The surface this binder covers is a patch of greasy side chains on helices and strands, bordered by a loop with exposed backbone. It belongs to a bacterial DUF6036 domain-containing protein, and the binder is a helical minibinder of 82 residues. All structures and binding effects here are model predictions, not experimental findings.

The target: MQKNSVVEIVRSLNGSGTRYLIAGGLAVVAHGYLRLTADVDIILDLEDTRLRDCLRALASLGYKPRAPVSLDEFAIQAKRAQWIREKGLKVFSLFSSRHPATEIDLFAESPVDFGQAYARASRQEVAPGMEAVFLGLEDLIQLKQAAGRTKDLDDISRLKSLREGGHE

The starting binder: SREEVQARVDLYSLYLVFWVSDERLAEVAVDYMRFLREHHLVGQYADQLFRFVDDRFAAQYGDPNTPEGKALKARLRRIANQ

The predicted pose of the binder on its target:
Amino acid sequence: MQKNSVVEIVRSLNGSGTRYLIAGGLAVVAHGYLRLTADVDIILDLEDTRLRDCLRALASLGYKPRAPVSLDEFAIQAKRAQWIREKGLKVFSLFSSRHPATEIDLFAESPVDFGQAYARASRQEVAPGMEAVFLGLEDLIQLKQAAGRTKDLDDISRLKSLREGGHE
Amino acid sequence: SREEVQARVDLYSLYLVFWVSDERLAEVAVDYMRFLREHHLVGQYADQLFRFVDDRFAAQYGDPNTPEGKALKARLRRIANQ
Repeated sequence: MQKNSVVEIVRSLNGSGTRYLIAGGLAVVAHGYLRLTADVDIILDLEDTRLRDCLRALASLGYKPRAPVSLDEFAIQAKRAQWIREKGLKVFSLFSSRHPATEIDLFAESPVDFGQAYARASRQEVAPGMEAVFLGLEDLIQLKQAAGRTKDLDDISRLKSLREGGHE
Repeated sequence: SREEVQARVDLYSLYLVFWVSDERLAEVAVDYMRFLREHHLVGQYADQLFRFVDDRFAAQYGDPNTPEGKALKARLRRIANQ
């Protein structure tokens, strides 16, 4: 029997006290468009003084970077800036042998104004007594519009259709 | 309320994505379809549920129409038509 890796990830994020926003495919599902998704895409509050505690909580679940760097380096803004500038790395991917079906993608820089997006976030139960914080619907749509890939446009179309049908 | 019903739709969607075993997936999908039927939401959400089941079995087994996949979809269709 496989464990629910997303619940364990959320538990670790919540326990760390660091602010976060779940984005990507899981956020699309959270807003009512059920479709297959594999990764947990997370926008962390990169200015939070507890950022290192969050990264260590993920490490305690066995998560390690795919790139040959340490998670502690992700906490260092200058290192993130270097990776973006020199390698075009927008996403810092983590994997775990304890959670092999569920990878974590951390945004190396926030794709949104974090404070404003966090204020508009959607909080949804993911297990009894446990909420996760998802990027709000309009911010999710805007982020996907900016990306502009065919998959993102399909997600936008479906999300808008469900929203329109919900009030007709 | 409508807000409570929408929250439950969203919760079922998250539960379906969270589960990896076929047995638990089937249990949640059946419960979700019963919920959709009870609240008159089959027309709005049932197609995405059927597509998800197809995609999940295709990703896992290379074929959306395994005997287990067919059986689940037949169960879901029977519930949707009640």

Each variant is compared with the baseline, the best design so far. Replacements are always in the binder.

What would you expect L11→Q to do to binding? This leucine, on the binder's first helix, rests against the target's E125. Probably nothing: predicted binding is about the same, and the baseline stays. Glutamine makes no lasting contact, which suggests that leucine's touch on an acidic residue is worth little.

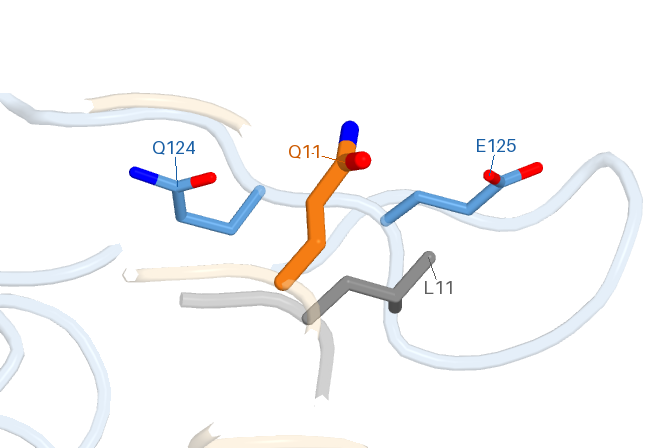
L11→Q beside target Q124 and E125, with the old side chain gray, the new one orange and target residues blue. Only one of the repeated predictions is pictured each time, with dashes for its possible hydrogen bonds; only those that persist from model to model count as bonds in the text.

How does D10→N compare with the baseline? The aspartate, also on the first helix, lies against target A30. The variant is predicted to outperform it by a wide margin and becomes the baseline. Asparagine hydrogen-bonds to the backbone of target A30 and G32 and touches A30, H31 and Q124. The likely reason is that its amide can donate hydrogen bonds to backbone carbonyls, which a charged aspartate cannot.

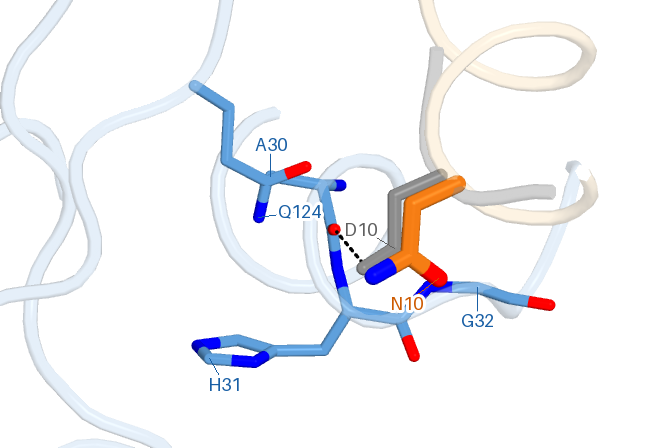
D10→N with target A30, H31, G32 and Q124.

Does L14→F + Y32→F outperform the baseline? L14, on the first helix, nestles against target V29, A30 and F134, while the binder's Y32, on the second, grazes target L34. No, predicted binding is far worse. F14 keeps target A30 and F134 but trades V29 for L26 and V126, and binder N10 loses its hydrogen bond to target G32. The larger ring may shift the helix, though either replacement could be responsible.

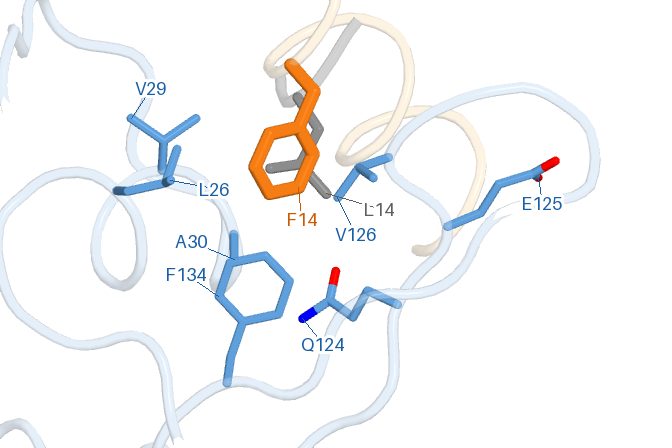
L14→F among target L26, V29, A30, V126 and F134.

How would you characterise the effect of Y32→I, given that this tyrosine only brushes target L34? Unfavourable: modelled binding suffers greatly, and no reliable bound arrangement emerges. So faint a contact cannot explain the loss. The tyrosine may instead support the binder's own fold.

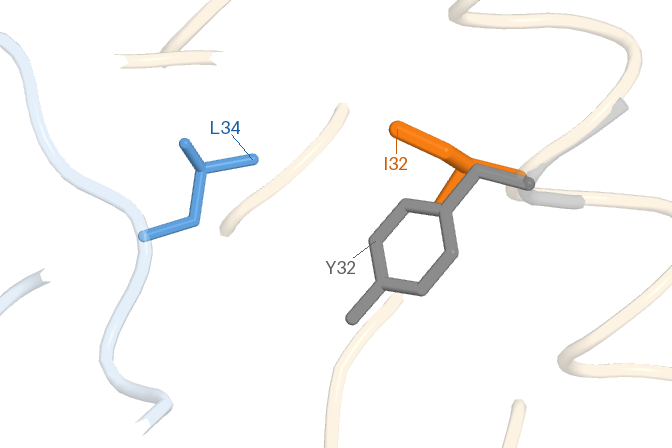
Y32→I near target L34, with the variant laid onto the baseline's pose.

Is F52→D better, worse or the same? The phenylalanine, on the third helix, lies across target loop residues L34, R35 and L36. Far worse, by prediction, and the binder can no longer be placed with confidence. A short, charged side chain is presumably poor cover for two leucines, even with an arginine nearby.

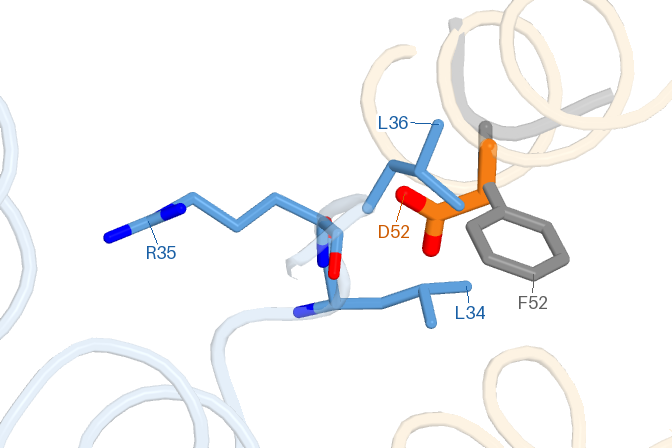
F52→D beside target L34, R35 and L36, with the variant laid onto the baseline's pose.

Does binding improve with L14→Y, which replaces the leucine seated on target V29, A30 and F134? No, it is predicted to decline sharply. Tyrosine leaves those partners for target L26 and V126, hydrogen-bonding to the V126 backbone. That bond apparently cannot repay the loss of leucine's snug fit.

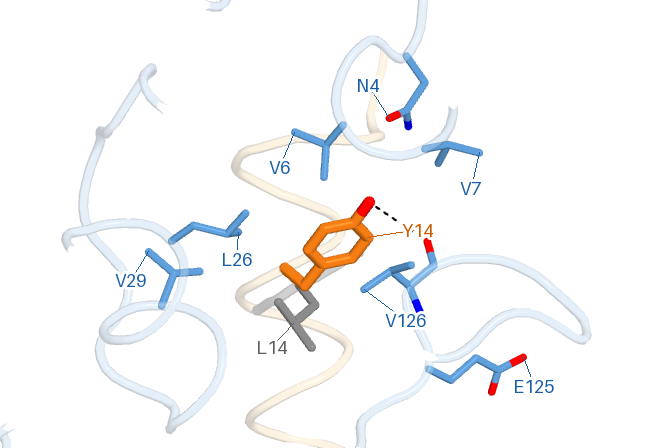
L14→Y with target L26, V29 and V126.

What should F52→I do, putting a branched hydrophobic residue where the ring meets target L34, R35 and L36? It is expected to weaken binding severely, and the binder's placement becomes uncertain. Greasiness alone seems insufficient here, perhaps because isoleucine lacks the ring's reach.

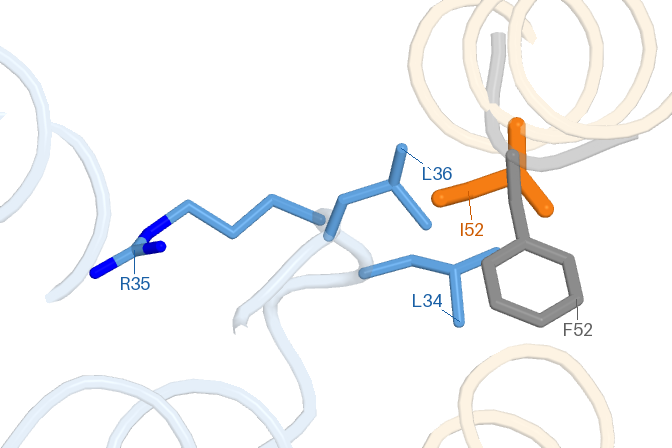
F52→I with target L34, R35 and L36.

How does L14→E + V17→M measure up? Both first-helix residues touch target V29, and L14 also meets A30 and F134. The variant falls far short of the baseline in predicted affinity, with no trustworthy bound structure. Burying a charge among hydrophobic residues is a plausible cause, but methionine's share cannot be separated out.

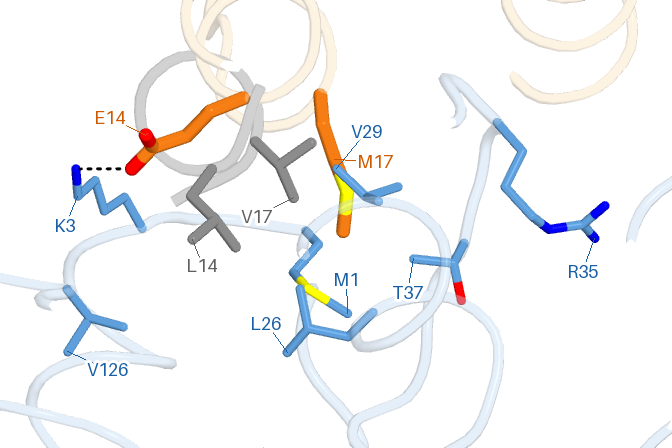
L14→E + V17→M with target residues including L26, V29 and V126.

Does F52→L beat the baseline, with leucine replacing the ring that covers target L34, R35 and L36? No, it is computed to underperform badly, again without a dependable placement. Since aspartate, isoleucine and leucine all fare poorly, this loop probably needs a broad, flat face.

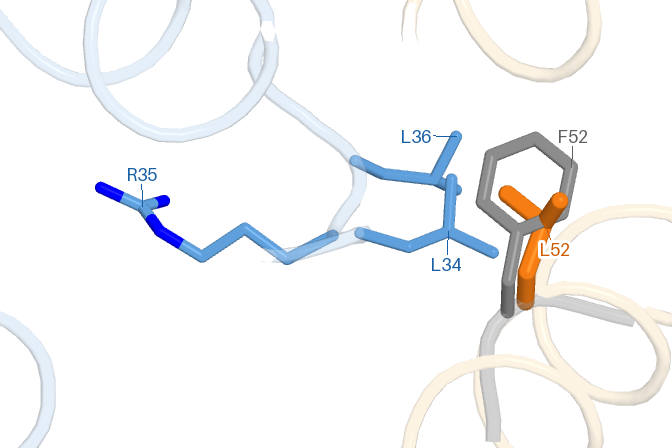
F52→L with target L34, R35 and L36.

What is the effect of L11→R, at a leucine that now only skims target E125? Neutral: predicted binding is essentially unaltered, so leucine stays. Arginine forms a salt bridge with E125, while binder Y15 gains a hydrogen bond to E125 and binder Q44 one to the backbone of target G166. Such polar contacts may earn little because water competes for them.

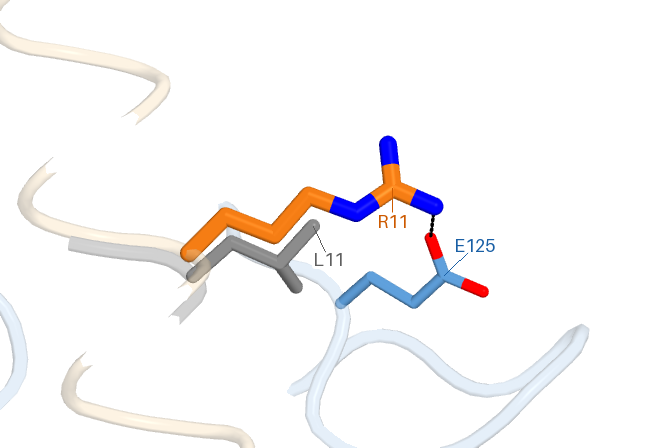
L11→R beside target E125.

Is Q48→Y better, worse or the same? This third-helix glutamine touches target Y33 and hydrogen-bonds to the backbone of target L34. Better, in the prediction, and it joins N10 in the baseline. Tyrosine lies against target Y33, L34 and R158. Elsewhere, binder Q6 gains a hydrogen bond to the backbone of target H31, and binder V9 and Y45 settle against target G32. The larger side chain probably helps seat the binder along the loop.

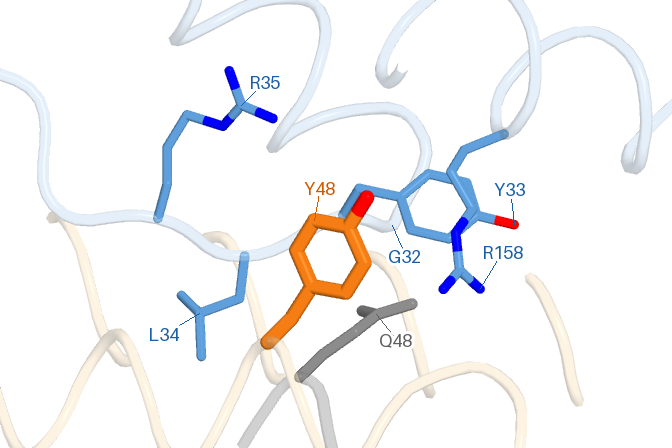
Q48→Y with target Y33, L34 and R158.

Is binding improved by Y45→L, which replaces a third-helix ring resting on target G32 and Y33? No, modelled binding declines. Leucine still touches Y33 but loses G32. Glycine leaves its backbone exposed, and a flat ring likely covers it better.

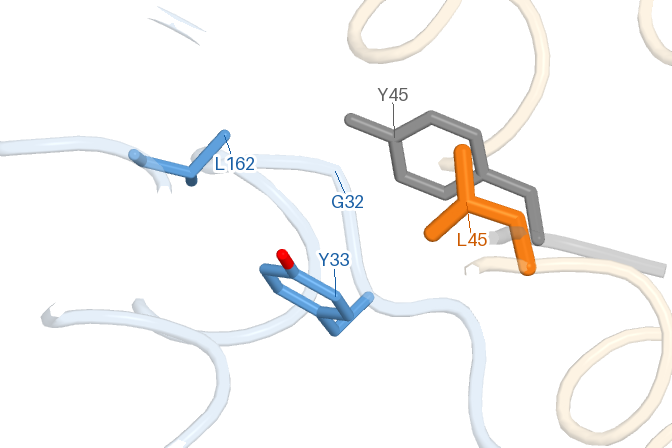
Y45→L with target G32, Y33 and L162.

What would you expect from W19→T + R56→Y? W19, on the first helix, contacts target V7, V126 and A127 and hydrogen-bonds to the V126 backbone, while R56, on the third, just reaches target L36. The pair is predicted to weaken binding. Threonine holds no consistent contact, and Y56 still only grazes L36. Binder Q6, V9 and L14 also lose their respective contacts with target H31, G32 and Q124. Losing tryptophan's large surface is a plausible explanation, but neither replacement is tested alone.

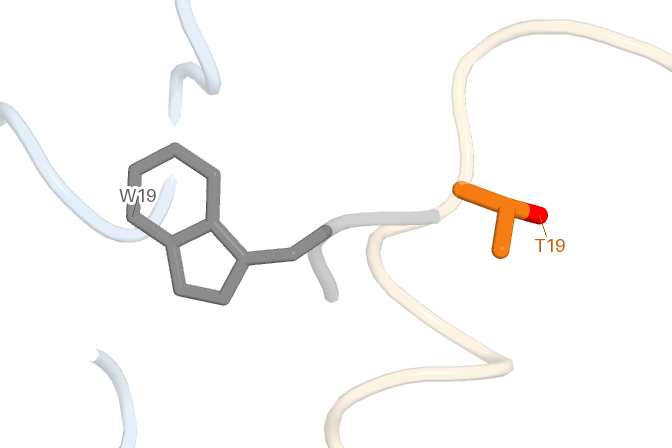
W19→T, with the baseline binder laid onto the new pose and no target residue close enough to draw.

How does L11→Q + S21→N compare with the baseline? L11 makes glancing contact with target E125, and S21, in the loop after the first helix, has no regular partner on the target. The variant is predicted to outperform the baseline, and both replacements are carried forward. Neither new side chain adds a contact, but binder L14 gains target V126, and binder Y15 gains packing against target E125 and A127. The effect may be indirect. L11→Q alone is neutral in the starting design, but the background differs here, so the credit stays with the pair.

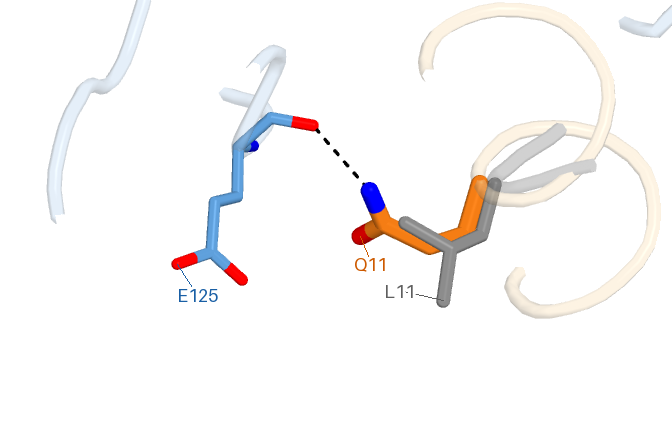
L11→Q beside target E125.

Does L41→A outperform the baseline? This third-helix leucine has no sustained contact with the target. No, predicted binding is far worse. Alanine makes no steady contact either, yet the interface shifts: binder L14 loses target V126, binder Y15 loses target E125, and binder R51 approaches the like-charged target R158. Binder W19 does gain contacts with target V7 and the V126 backbone. L41 may brace the helices that present the binding surface.

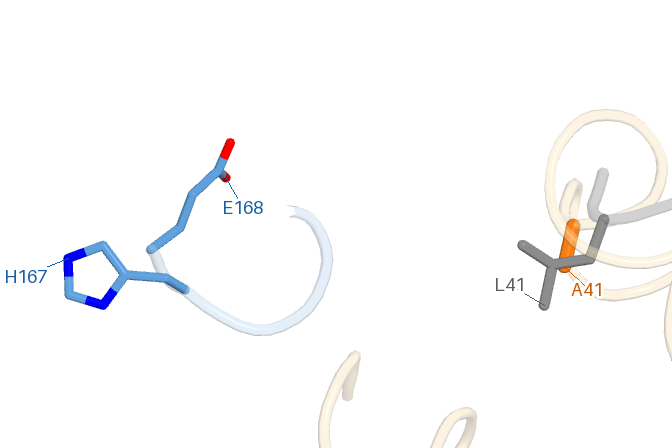
L41→A with target H167 and E168.

How would you characterise Y48→R? The tyrosine leans on target Y33 and L34 and now hydrogen-bonds to target R158. Neutral: computed binding is about the same, and tyrosine stays. Arginine touches Y33 and L34, hydrogen-bonds to their backbone and forms salt bridges with target D154 and D155, but sits near the positive R158. Binder S13 gains contacts with target V29 and G32, while binder F18 loses a backbone hydrogen bond to target N4 and binder L49 loses L34. The gains and costs appear to cancel.

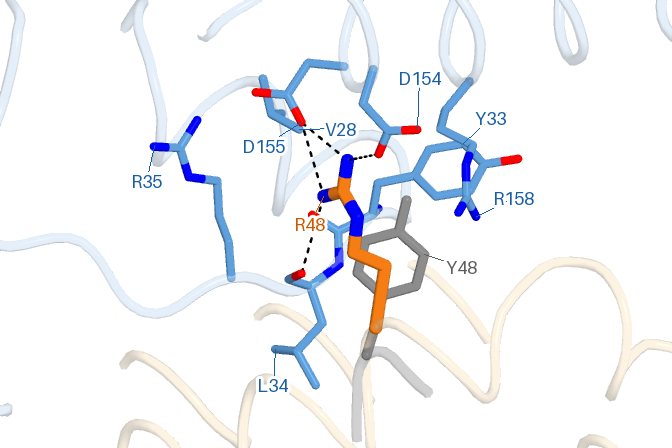
Y48→R with target Y33, L34, D154, D155 and R158.

The best design overall carries D10→N + L11→Q + S21→N + Q48→Y. It is predicted to bind far better than the start, with a confidently modelled interface.

Its sequence: SREEVQARVNQYSLYLVFWVNDERLAEVAVDYMRFLREHHLVGQYADYLFRFVDDRFAAQYGDPNTPEGKALKARLRRIANQ

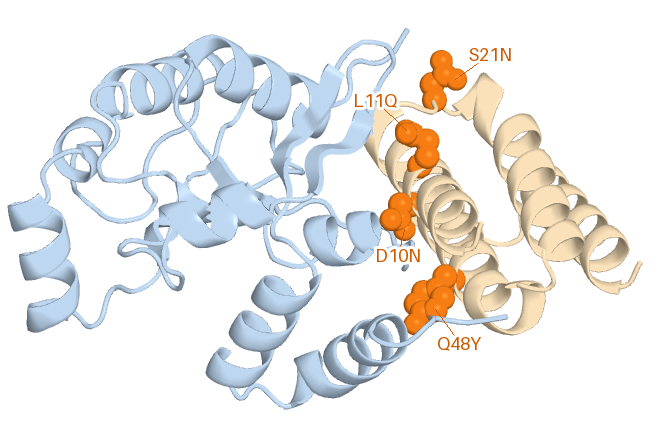
The final complex, with the target pale blue, the binder pale orange and side chains that differ from the start as orange spheres.

What does this target want from a binder? The predictions favour an interface carried by the first and third helices. On the first, position 10 does best with a neutral amide that bonds to the backbone of target A30 and G32. Position 14 favours leucine against target V29, A30 and F134, as every variant with a ring or a charge there fares far worse. Binder Y15, F18 and W19 extend the packing around target V126.

On the third helix, the predictions favour aromatic rings along the target loop from G32 to L36: tyrosine at 45, tyrosine at 48 (where arginine does about as well), and especially phenylalanine at 52. They argue against an acid at 10, smaller side chains at 45 or 52, and counting on extra salt bridges for affinity. They also favour keeping binder Y32 and L41, which hardly meet the target but may hold the binder in shape.